Design review: a minibinder against a bacterial stress-response A/B barrel domain-containing protein

Target sequence: MTIRHIVFWKLSAVTPRKKAVDAAGVASRLEALVGVVPEIRALTVGPDVAGDENWDMALIVDVDDLDALARYQAHPDHRAAGAFIRTVVTDRLAVDLAV

Starting binder, 83 residues: GIDVDKVPVDNEDGLETAADLLREMADKGGSKAAIIKLMAKLIKAVTFSPEFRSMEKDVKRLIRRVAKKRGIDVDFEELLRMN

The two are predicted to dock like this:
């Protein structure tokens, strides 16, 4: 069994320049977890490219099970990324799928 | 208080400053009249200036969030008509 952890964010910034900087800050911090947090089987993160009424960013992370998800989320480097993310986002949704 | 009339909204730096000021006023209990005046200034800038129209979604999201936090009923058509 694999758990696919899916997260969407709305960024707080209102200008294209600041949104791009903040999106890159979120993406780079989460991408840096690959190879550091052993529970991560796969990670994709990035900004929305279609625009319109879409949310601003998405993260998809695959882990082995719900216990691995909990260890991933509790990892100190993940908590540090989360601290930064909370400074630049206004909304968060998450879904955890069995795949 | 804060002189909303002097906040520039004709460039990206000014728009970022105005958005930051609006957030600060919402957090620190700025007057509702000053908040509404700044909301109107922001929404007019991104609605009526072609170079900033792509920011309209994000400015509306900010205005709705501040309005909810401060108990302000927001009507964007009314804001666009304000002096």
């Amino acid at each position: 069994m694999t758990i696919r952890h899916i997260v969407f964010w709305k960024l707080s910034a209102v200008t294209p320049r600041k949104k791009a900087v903040d999106a890159a800050g979120v993406a780079s911090r989460l991408e840096a977890l690959v190879g550091v947090v052993p529970e991560i089987r796969a990670l994709t993160v990035g900004p929305d490219v279609a625009g319109d009424e879409n949310w601003d960013m998405a993260l998809i992370v695959d882990v082995d099970d719900l216990d691995a998800l909990a260890r991933y989320q509790a990892h100190p480097d993940h908590r540090a990324a989360g601290a930064f993310i909370r400074t630049v986002v206004t909304d968060r949704l998450a879904v955890d799928l069995a795949v | 208080g804060i002189d909303v009339d002097k906040v520039p909204v004709d460039n990206e730096d000014g728009l970022e400053t105005a958005a930051d000021l609006l957030r600060e006023m919402a957090d620190k209990g700025g007057s509702k009249a000053a908040i509404i005046k700044l909301m109107a200034k922001l929404i007019k800038a991104v609605t009526f200036s072609p170079e900033f129209r792509s920011m309209e979604k994000d400015v509306k999201r900010l205005i709705r969030r501040v309005a909810k936090k401060r108990g302000i009923d927001v009507d964007f058509e009314e804001l666009l008509r304000m002096n």

The site centres on the target loop from Ser12 to Thr15, where Val14 offers a hydrophobic side chain amid polar groups. Around it lie the target's basic Lys10, Arg17, Lys18 and Lys19, and strands carrying Asp56, Thr90 and Asp91. The binder meets this surface with helices 1 and 3.

All structures and binding effects here are computed, not measured. Each step changes binder residues in the template, the best design so far, and changes carry forward only where stated.

1. E16D/D58L. In helix 1, Glu16 hydrogen-bonds to target Thr15 and rests against Lys18; in helix 3, Asp58 touches target Val14 and forms a salt bridge with Lys19. The variant is predicted to bind far more weakly. It has no reliable modelled placement, perhaps because aspartate reaches less far than glutamate and leucine cannot pair with a charge.

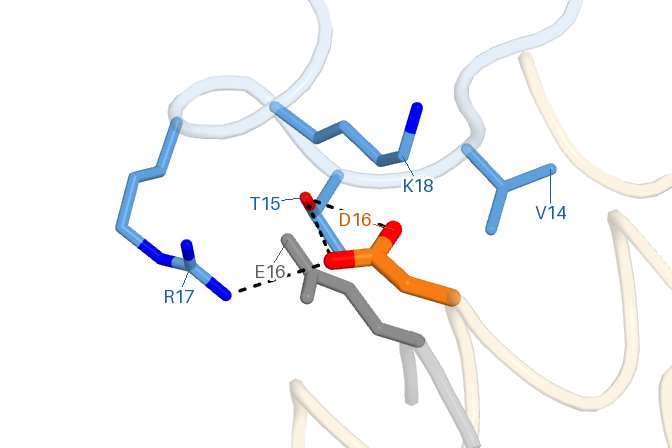
E16D near target Val14, Thr15, Arg17 and Lys18, with the old side chain gray, the new one orange and target residues blue. Here and below, any dashes link polar atoms that lie close in one sampled model; the discussion ignores those that don't recur across predictions.

2. D13L/E16Q. Asp13, in helix 1, pairs with target Arg17, while Glu16 bonds to target Thr15. These changes are expected to reduce affinity. Leu13 finds no lasting partner, whereas Gln16 bonds to target Thr15 and the Val14 backbone, so the lost salt bridge is the likelier cause.

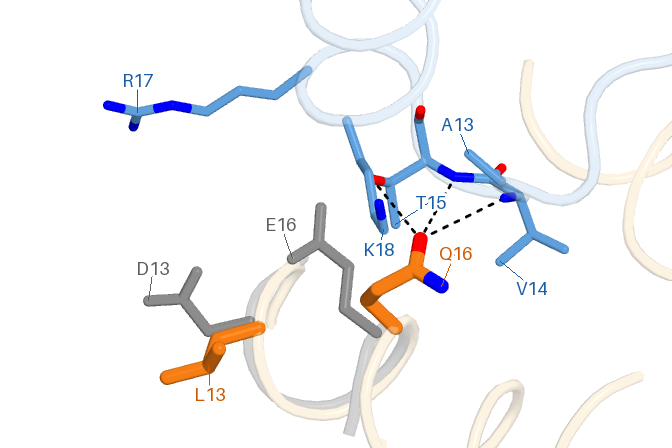
D13L and E16Q beside target Val14, Thr15, Arg17 and Lys18.

3. M55L/D58S/R65N. Along helix 3, Met55 covers target Val14 to Pro16, Asp58 pairs with target Lys19, and Arg65 engages target Thr90 and Asp91. Much weaker binding is predicted. No dependable complex emerges; removing two salt bridges while reshaping a hydrophobic contact may leave this helix too little grip.

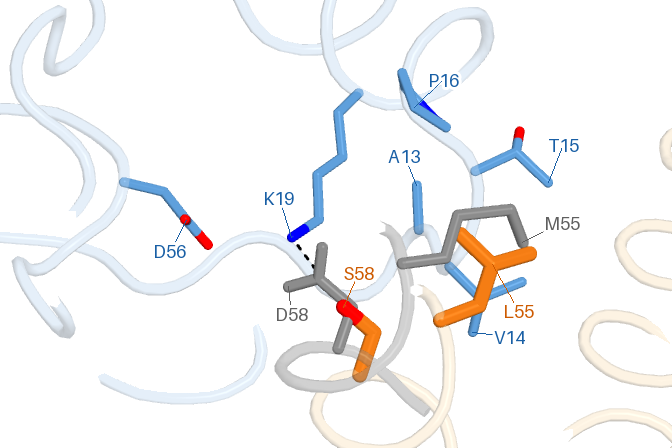
M55L and D58S with target Val14, Pro16, Lys19 and Asp56.

4. E12D/M55I. Glu12, in helix 1, only grazes target Thr15 to Arg17, and Met55 lies over target Val14 to Pro16. The pair is expected to reduce affinity sharply. The binder's position becomes uncertain. Branched isoleucine may fit the loop less well than flexible methionine, though the two changes cannot be separated.

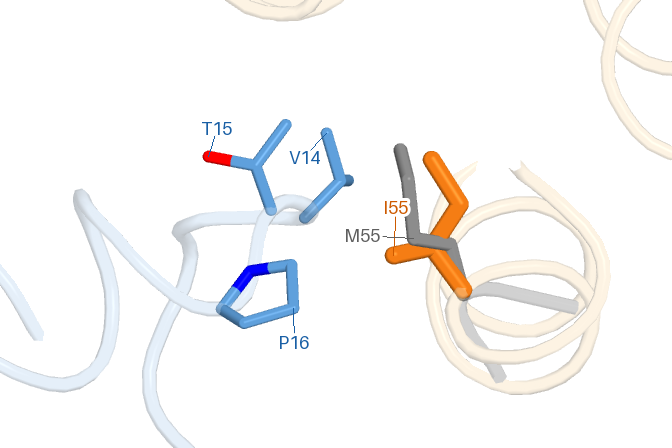
M55I alongside target Val14, Thr15 and Pro16.

5. R23K/R65F. Arg23, in helix 1, bonds to the backbone of target Ser12; Arg65 bonds to target Thr90 and pairs with Asp91. This design is predicted to bind more tightly and becomes the template. Lys23 links target Ser12 and the Thr87 backbone, Phe65 lies against target Thr90, and binder Arg61 gains contacts with target Leu11 and Thr90. Together these apparently outweigh the lost salt bridge and reduced packing by binder Met55.

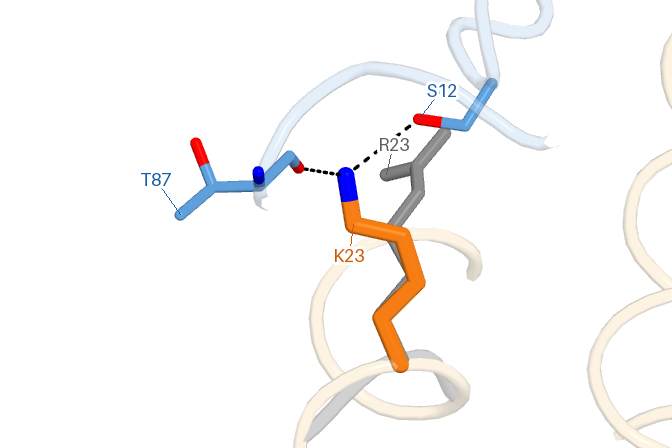
R23K with target Ser12 and Thr87, the old binder superimposed on the new pose.

6. E16V/K23L/R61S. Glu16 bonds to target Thr15, and Lys23 to target Ser12 and Thr87. Arg61, in helix 3, pairs with target Asp56 and bonds to the Leu11 backbone. A large reduction in affinity is expected. No trustworthy arrangement is found, plausibly because valine and leucine side chains cannot hydrogen-bond and serine lacks arginine's reach.

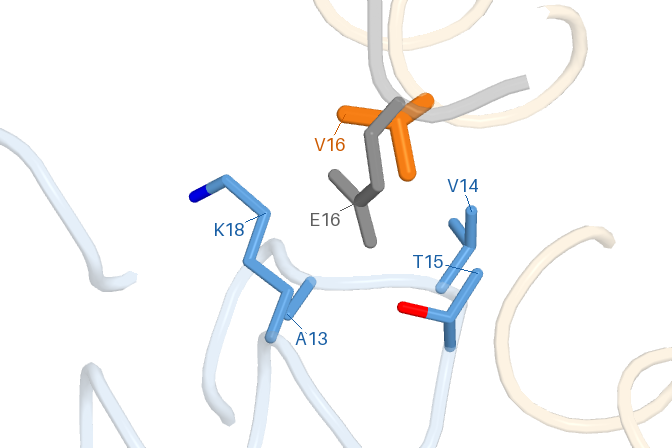
E16V near target Ala13, Val14, Thr15 and Lys18.

7. E16G/R61D. Glu16 holds the target loop at Thr15, and Arg61 spans target Lys10, Leu11, Asp56 and Thr90. The variant is predicted to bind more weakly. Gly16 hardly meets the loop, while Asp61 forms a salt bridge with target Lys10, which may partly offset the losses.

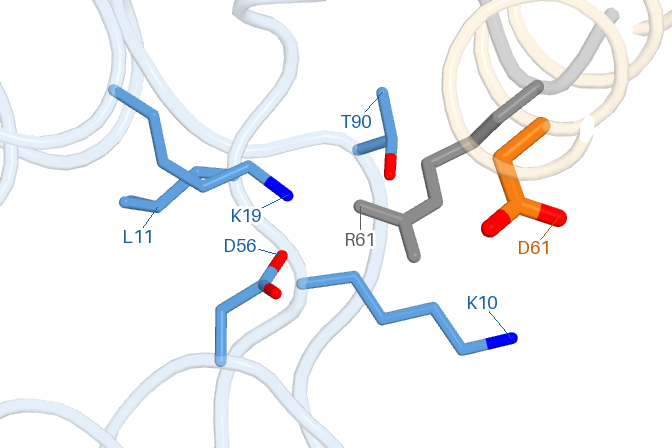
R61D among target Lys10, Leu11, Lys19, Asp56 and Thr90.

8. E16L/K23M. Glu16 and Lys23 supply helix 1's hydrogen bonds to target Thr15, Ser12 and Thr87. Replacing them is expected to reduce affinity greatly. Leu16 touches target Lys18 and Met23 touches target Ser12, but neither hydrogen-bonds. Nonpolar contact seems a poor substitute here, even with new salt bridges elsewhere.

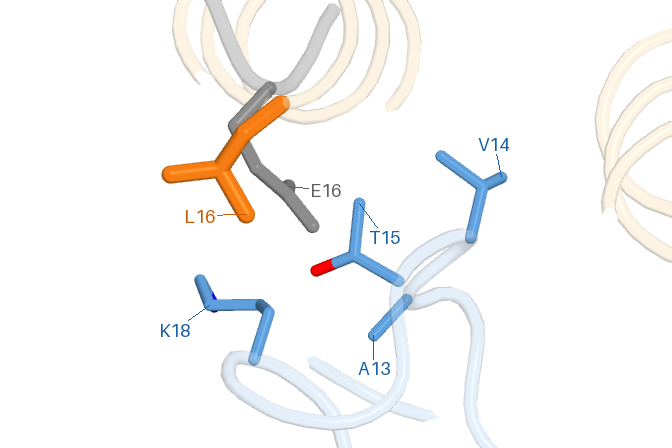
E16L beside target Ala13, Val14, Thr15 and Lys18.

9. L15N/F65D. Leu15, in helix 1, brushes target Val14, and Phe65 rests on target Thr90. The result is predicted to bind much more weakly. Its docking is unresolved. Both changes remove hydrophobic surface, and Asp65 might also be repelled by target Asp91.

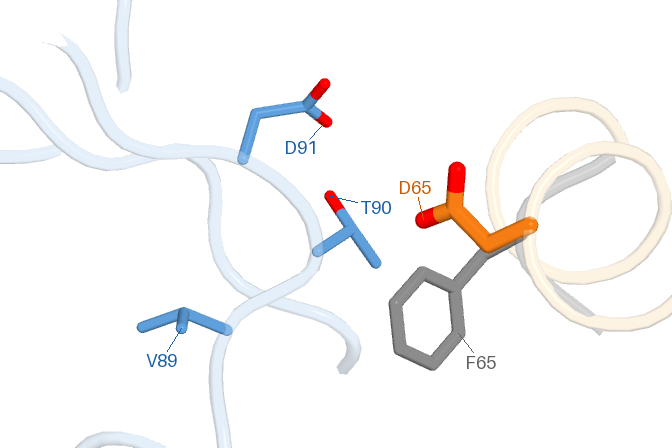
F65D with target Val89, Thr90 and Asp91, the variant overlaid on the earlier design's pose.

10. E16Q/K57E. Glu16 bonds to target Thr15, while Lys57, in helix 3, now only skims target Asp52. The combination is expected to enhance affinity and becomes the template. Gln16 keeps the bonds to target Thr15, adds one to the Val14 backbone and touches Ala13; binder Arg61 gains a bond to target Thr90. Glu57 has no stable partner, so a better loop fit is a plausible reason, although the altered charge may contribute.

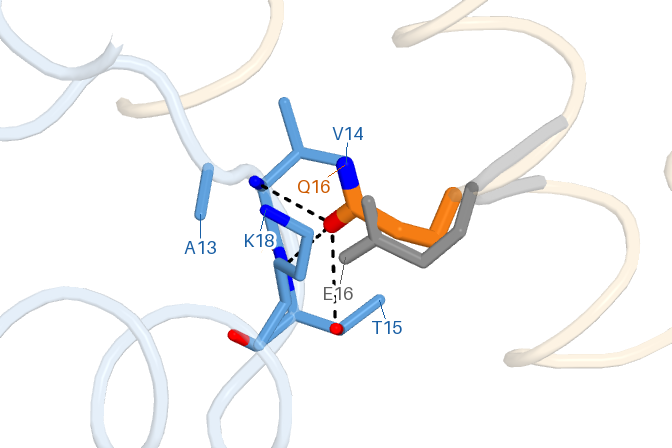
E16Q with target Ala13, Val14, Thr15 and Lys18.

11. Q16M/A19T/L62M. Gln16 bonds to the target loop's backbone, while Ala19 in helix 1 and Leu62 in helix 3 both contact target Val14. Binding is predicted to be far weaker. Met16 touches only target Lys18, Thr19 stays on target Val14, and Met62 shifts to target Ser12. Lost hydrogen bonds and a looser enclosure of the valine could both matter.

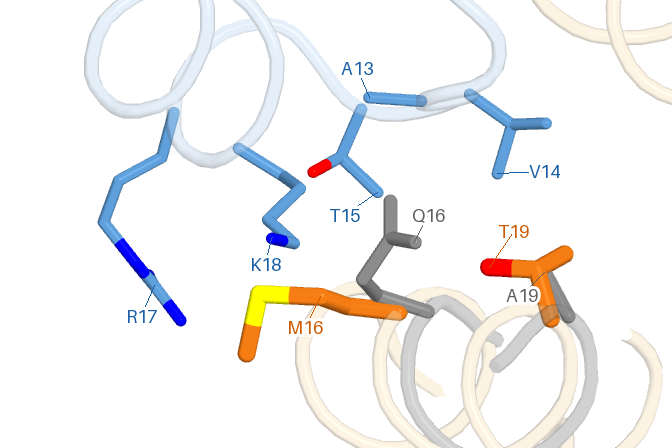
Q16M and A19T near target Ala13, Val14, Thr15 and Lys18.

12. Q16E/L62M. Gln16 bonds to target Val14 and Thr15, and Leu62 sits against that valine's side chain. These changes are expected to reduce affinity substantially. Glu16 preserves the hydrogen bonds, but Met62 makes only glancing contact. That points toward the loss of leucine's packing, though restoring the charge at position 16 may also cost something.

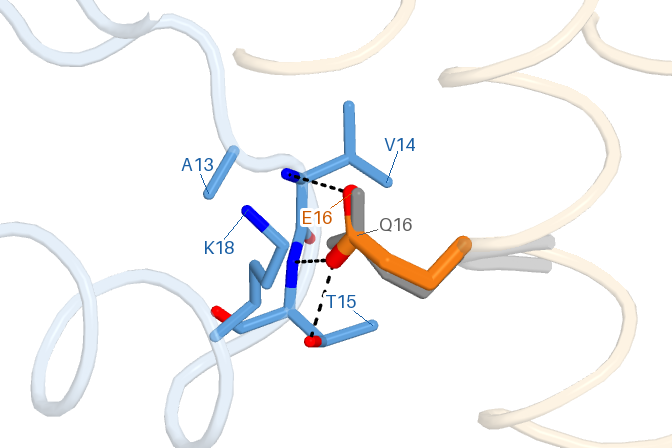
Q16E alongside target Ala13, Val14, Thr15 and Lys18.

13. A19I/F65I. Ala19 meets target Val14, and Phe65 covers target Thr90. This variant is predicted to bind far more weakly. It cannot be placed reliably; isoleucine may crowd the space that alanine occupies while failing to reproduce phenylalanine's flat face.

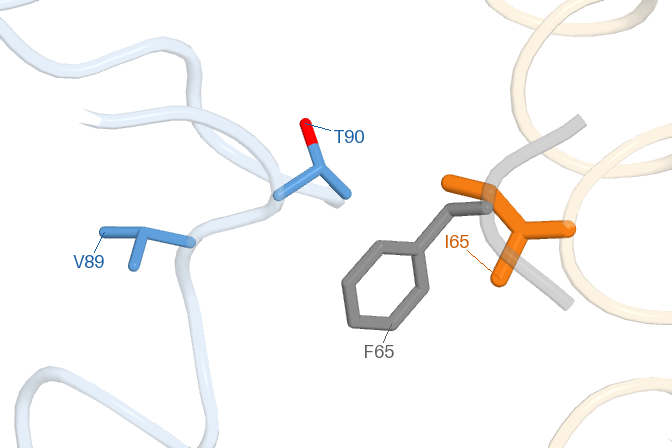
F65I next to target Val89 and Thr90.

14. E12L/F65L. Glu12 lies at the fringe of target Thr15 and Pro16, with Phe65 on target Thr90. A steep reduction in affinity is expected. Leu12 touches target Thr15 and Leu65 still meets target Thr90, but binder Gln16 loses its packing against target Thr15, as does binder Leu62 against target Val14. The changes may unsettle the central fit.

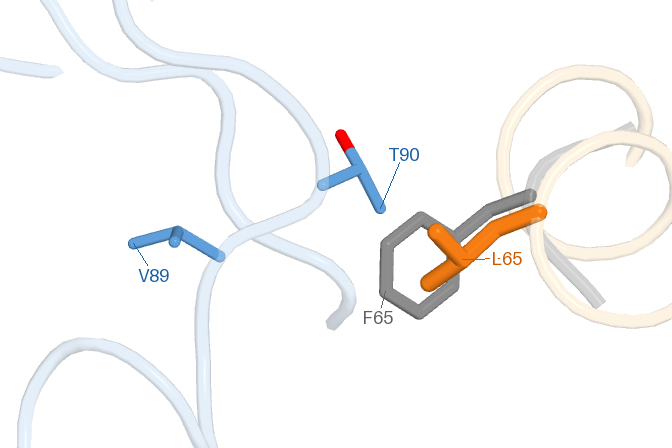
F65L beside target Val89 and Thr90.

15. A34D/F52L/E56K. Binder Ala34 sits in helix 2, and Phe52 and Glu56 in helix 3; none makes sustained contact with the target. The design is predicted to bind more tightly and becomes the template. The new residues also stay off the target, although binder Leu15 now settles against target Val14 and binder Arg61 is no longer close to the like charge of target Lys10. Direct contacts do not explain the gain, which may reflect helix packing or overall charge.

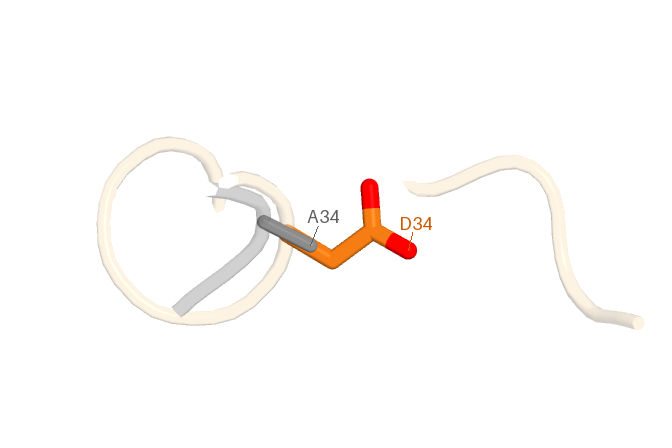
A34D, with no target residue near enough to be drawn.

16. D58N/R61K. Asp58 pairs with target Lys19, while Arg61 pairs with target Asp56 and bonds to Leu11 and Thr90. The changes are expected to reduce affinity. Asn58 bonds to the backbone of target Val14, but both salt bridges disappear and Lys61 has no persistent contact. Positive charge alone seems unable to replace arginine's broad, hydrogen-bonding guanidinium group.

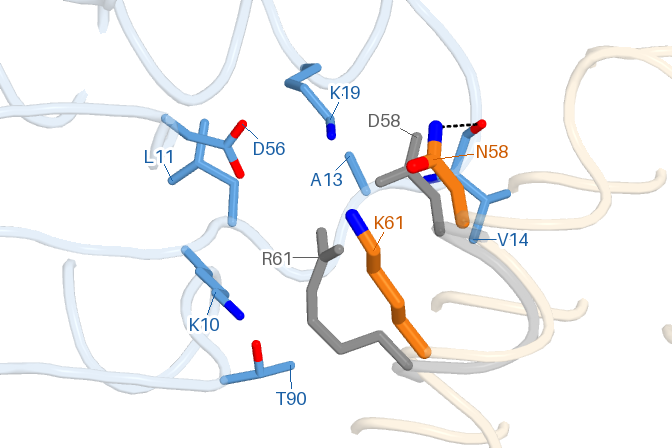
D58N and R61K among target Leu11, Val14, Lys19, Asp56 and Thr90.

17. R61V/F65K. Arg61 reaches target Lys10, Leu11 and Asp56, and shares target Thr90 with binder Phe65. The variant is predicted to bind much more weakly. Val61 disengages, while Lys65 touches target Thr90 and pairs with Asp91. That salt bridge apparently cannot make up for the arginine network and the phenyl ring.

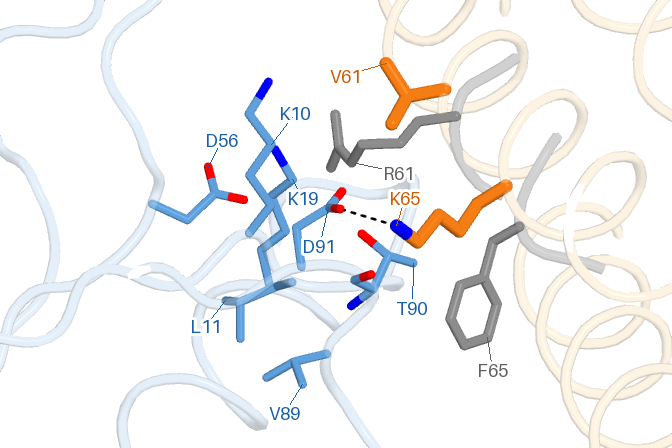
R61V and F65K with target Lys10, Asp56, Thr90 and Asp91.

18. E12Y/K23S/F65Y. Glu12 scarcely reaches the target, Lys23 bonds to target Ser12 and Thr87, and Phe65 lies on target Thr90. Weaker binding is predicted. Tyr12 lies along target Thr15 to Arg17 and bonds to the Arg17 backbone, and Tyr65 stays on target Thr90, but Ser23 loses contact. Serine is probably too short, and the added hydroxyl at position 65 may carry its own cost.

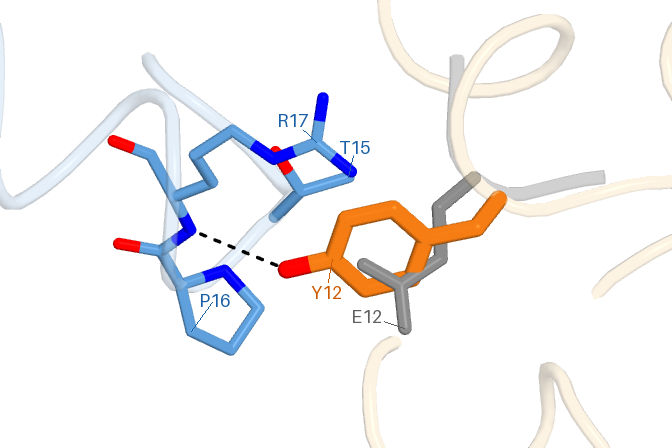
E12Y near target Thr15, Pro16 and Arg17.

19. D20Y/F65Y. Asp20, in helix 1, lightly touches target Lys18, and Phe65 rests on target Thr90. The pair is expected to reduce affinity greatly. Tyr20 finds no steady partner, and Tyr65 remains on target Thr90. Binder Arg61 loses its bond to that threonine, and binder Lys23 trades its bond to target Ser12 for the backbones of Arg86 and Val89. Either this rearrangement or the loss of an acid near target Lys18 could be responsible.

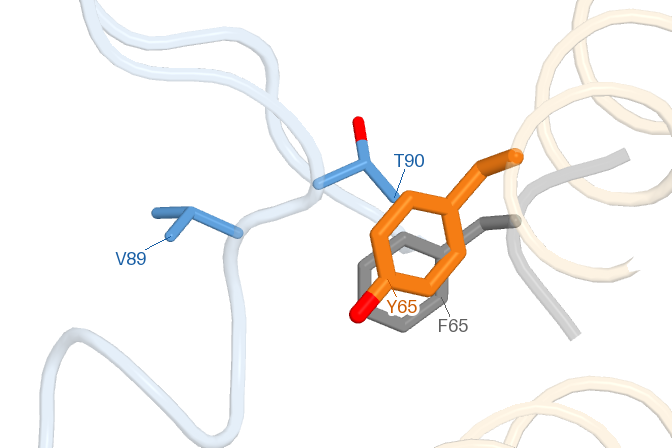
F65Y alongside target Val89 and Thr90.

The best design overall is the template from step 15. It carries E16Q/R23K/A34D/F52L/E56K/K57E/R65F and is predicted to bind far more tightly than the start, with a confidently modelled interface.

Final sequence: GIDVDKVPVDNEDGLQTAADLLKEMADKGGSKADIIKLMAKLIKAVTFSPELRSMKEDVKRLIRFVAKKRGIDVDFEELLRMN

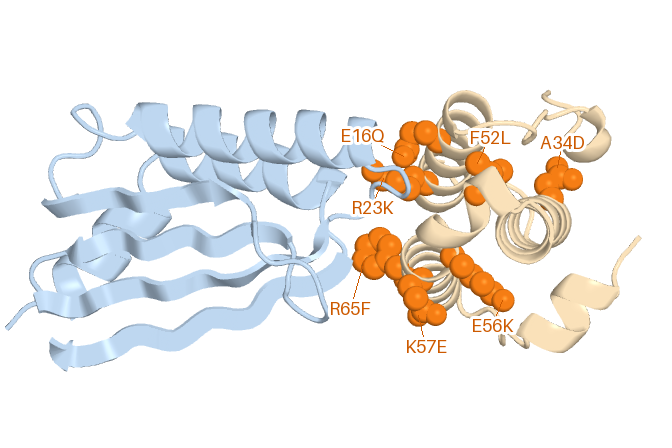
The final complex, with the target pale blue, the binder pale orange and side chains that differ from the start as orange spheres.

Because every step combines changes, the preferences at single positions are inferences. The predictions favor a binder that surrounds target Val14 with hydrophobic side chains, here Leu15, Ala19, Met55, Val59 and Leu62, while hydrogen-bonding to the loop that carries it. Position 16 suits a long polar side chain, with glutamine bonding to the backbone of target Val14 and Thr15. Position 23 suits lysine, which reaches both target Ser12 and Thr87.

Around that centre, the predictions favor acids at binder positions 13 and 58, facing target Arg17 and Lys19. They also favor arginine at 61, to connect target Leu11, Asp56 and Thr90, and phenylalanine at 65, against target Thr90. Binder Asp34, Leu52 and Lys56 are worth keeping as a set. The predictions argue against short or nonpolar residues at 16 and 23, extra bulk at 19, methionine at 62, and replacing Met55, Asp58, Arg61 or Phe65, even with close chemical relatives.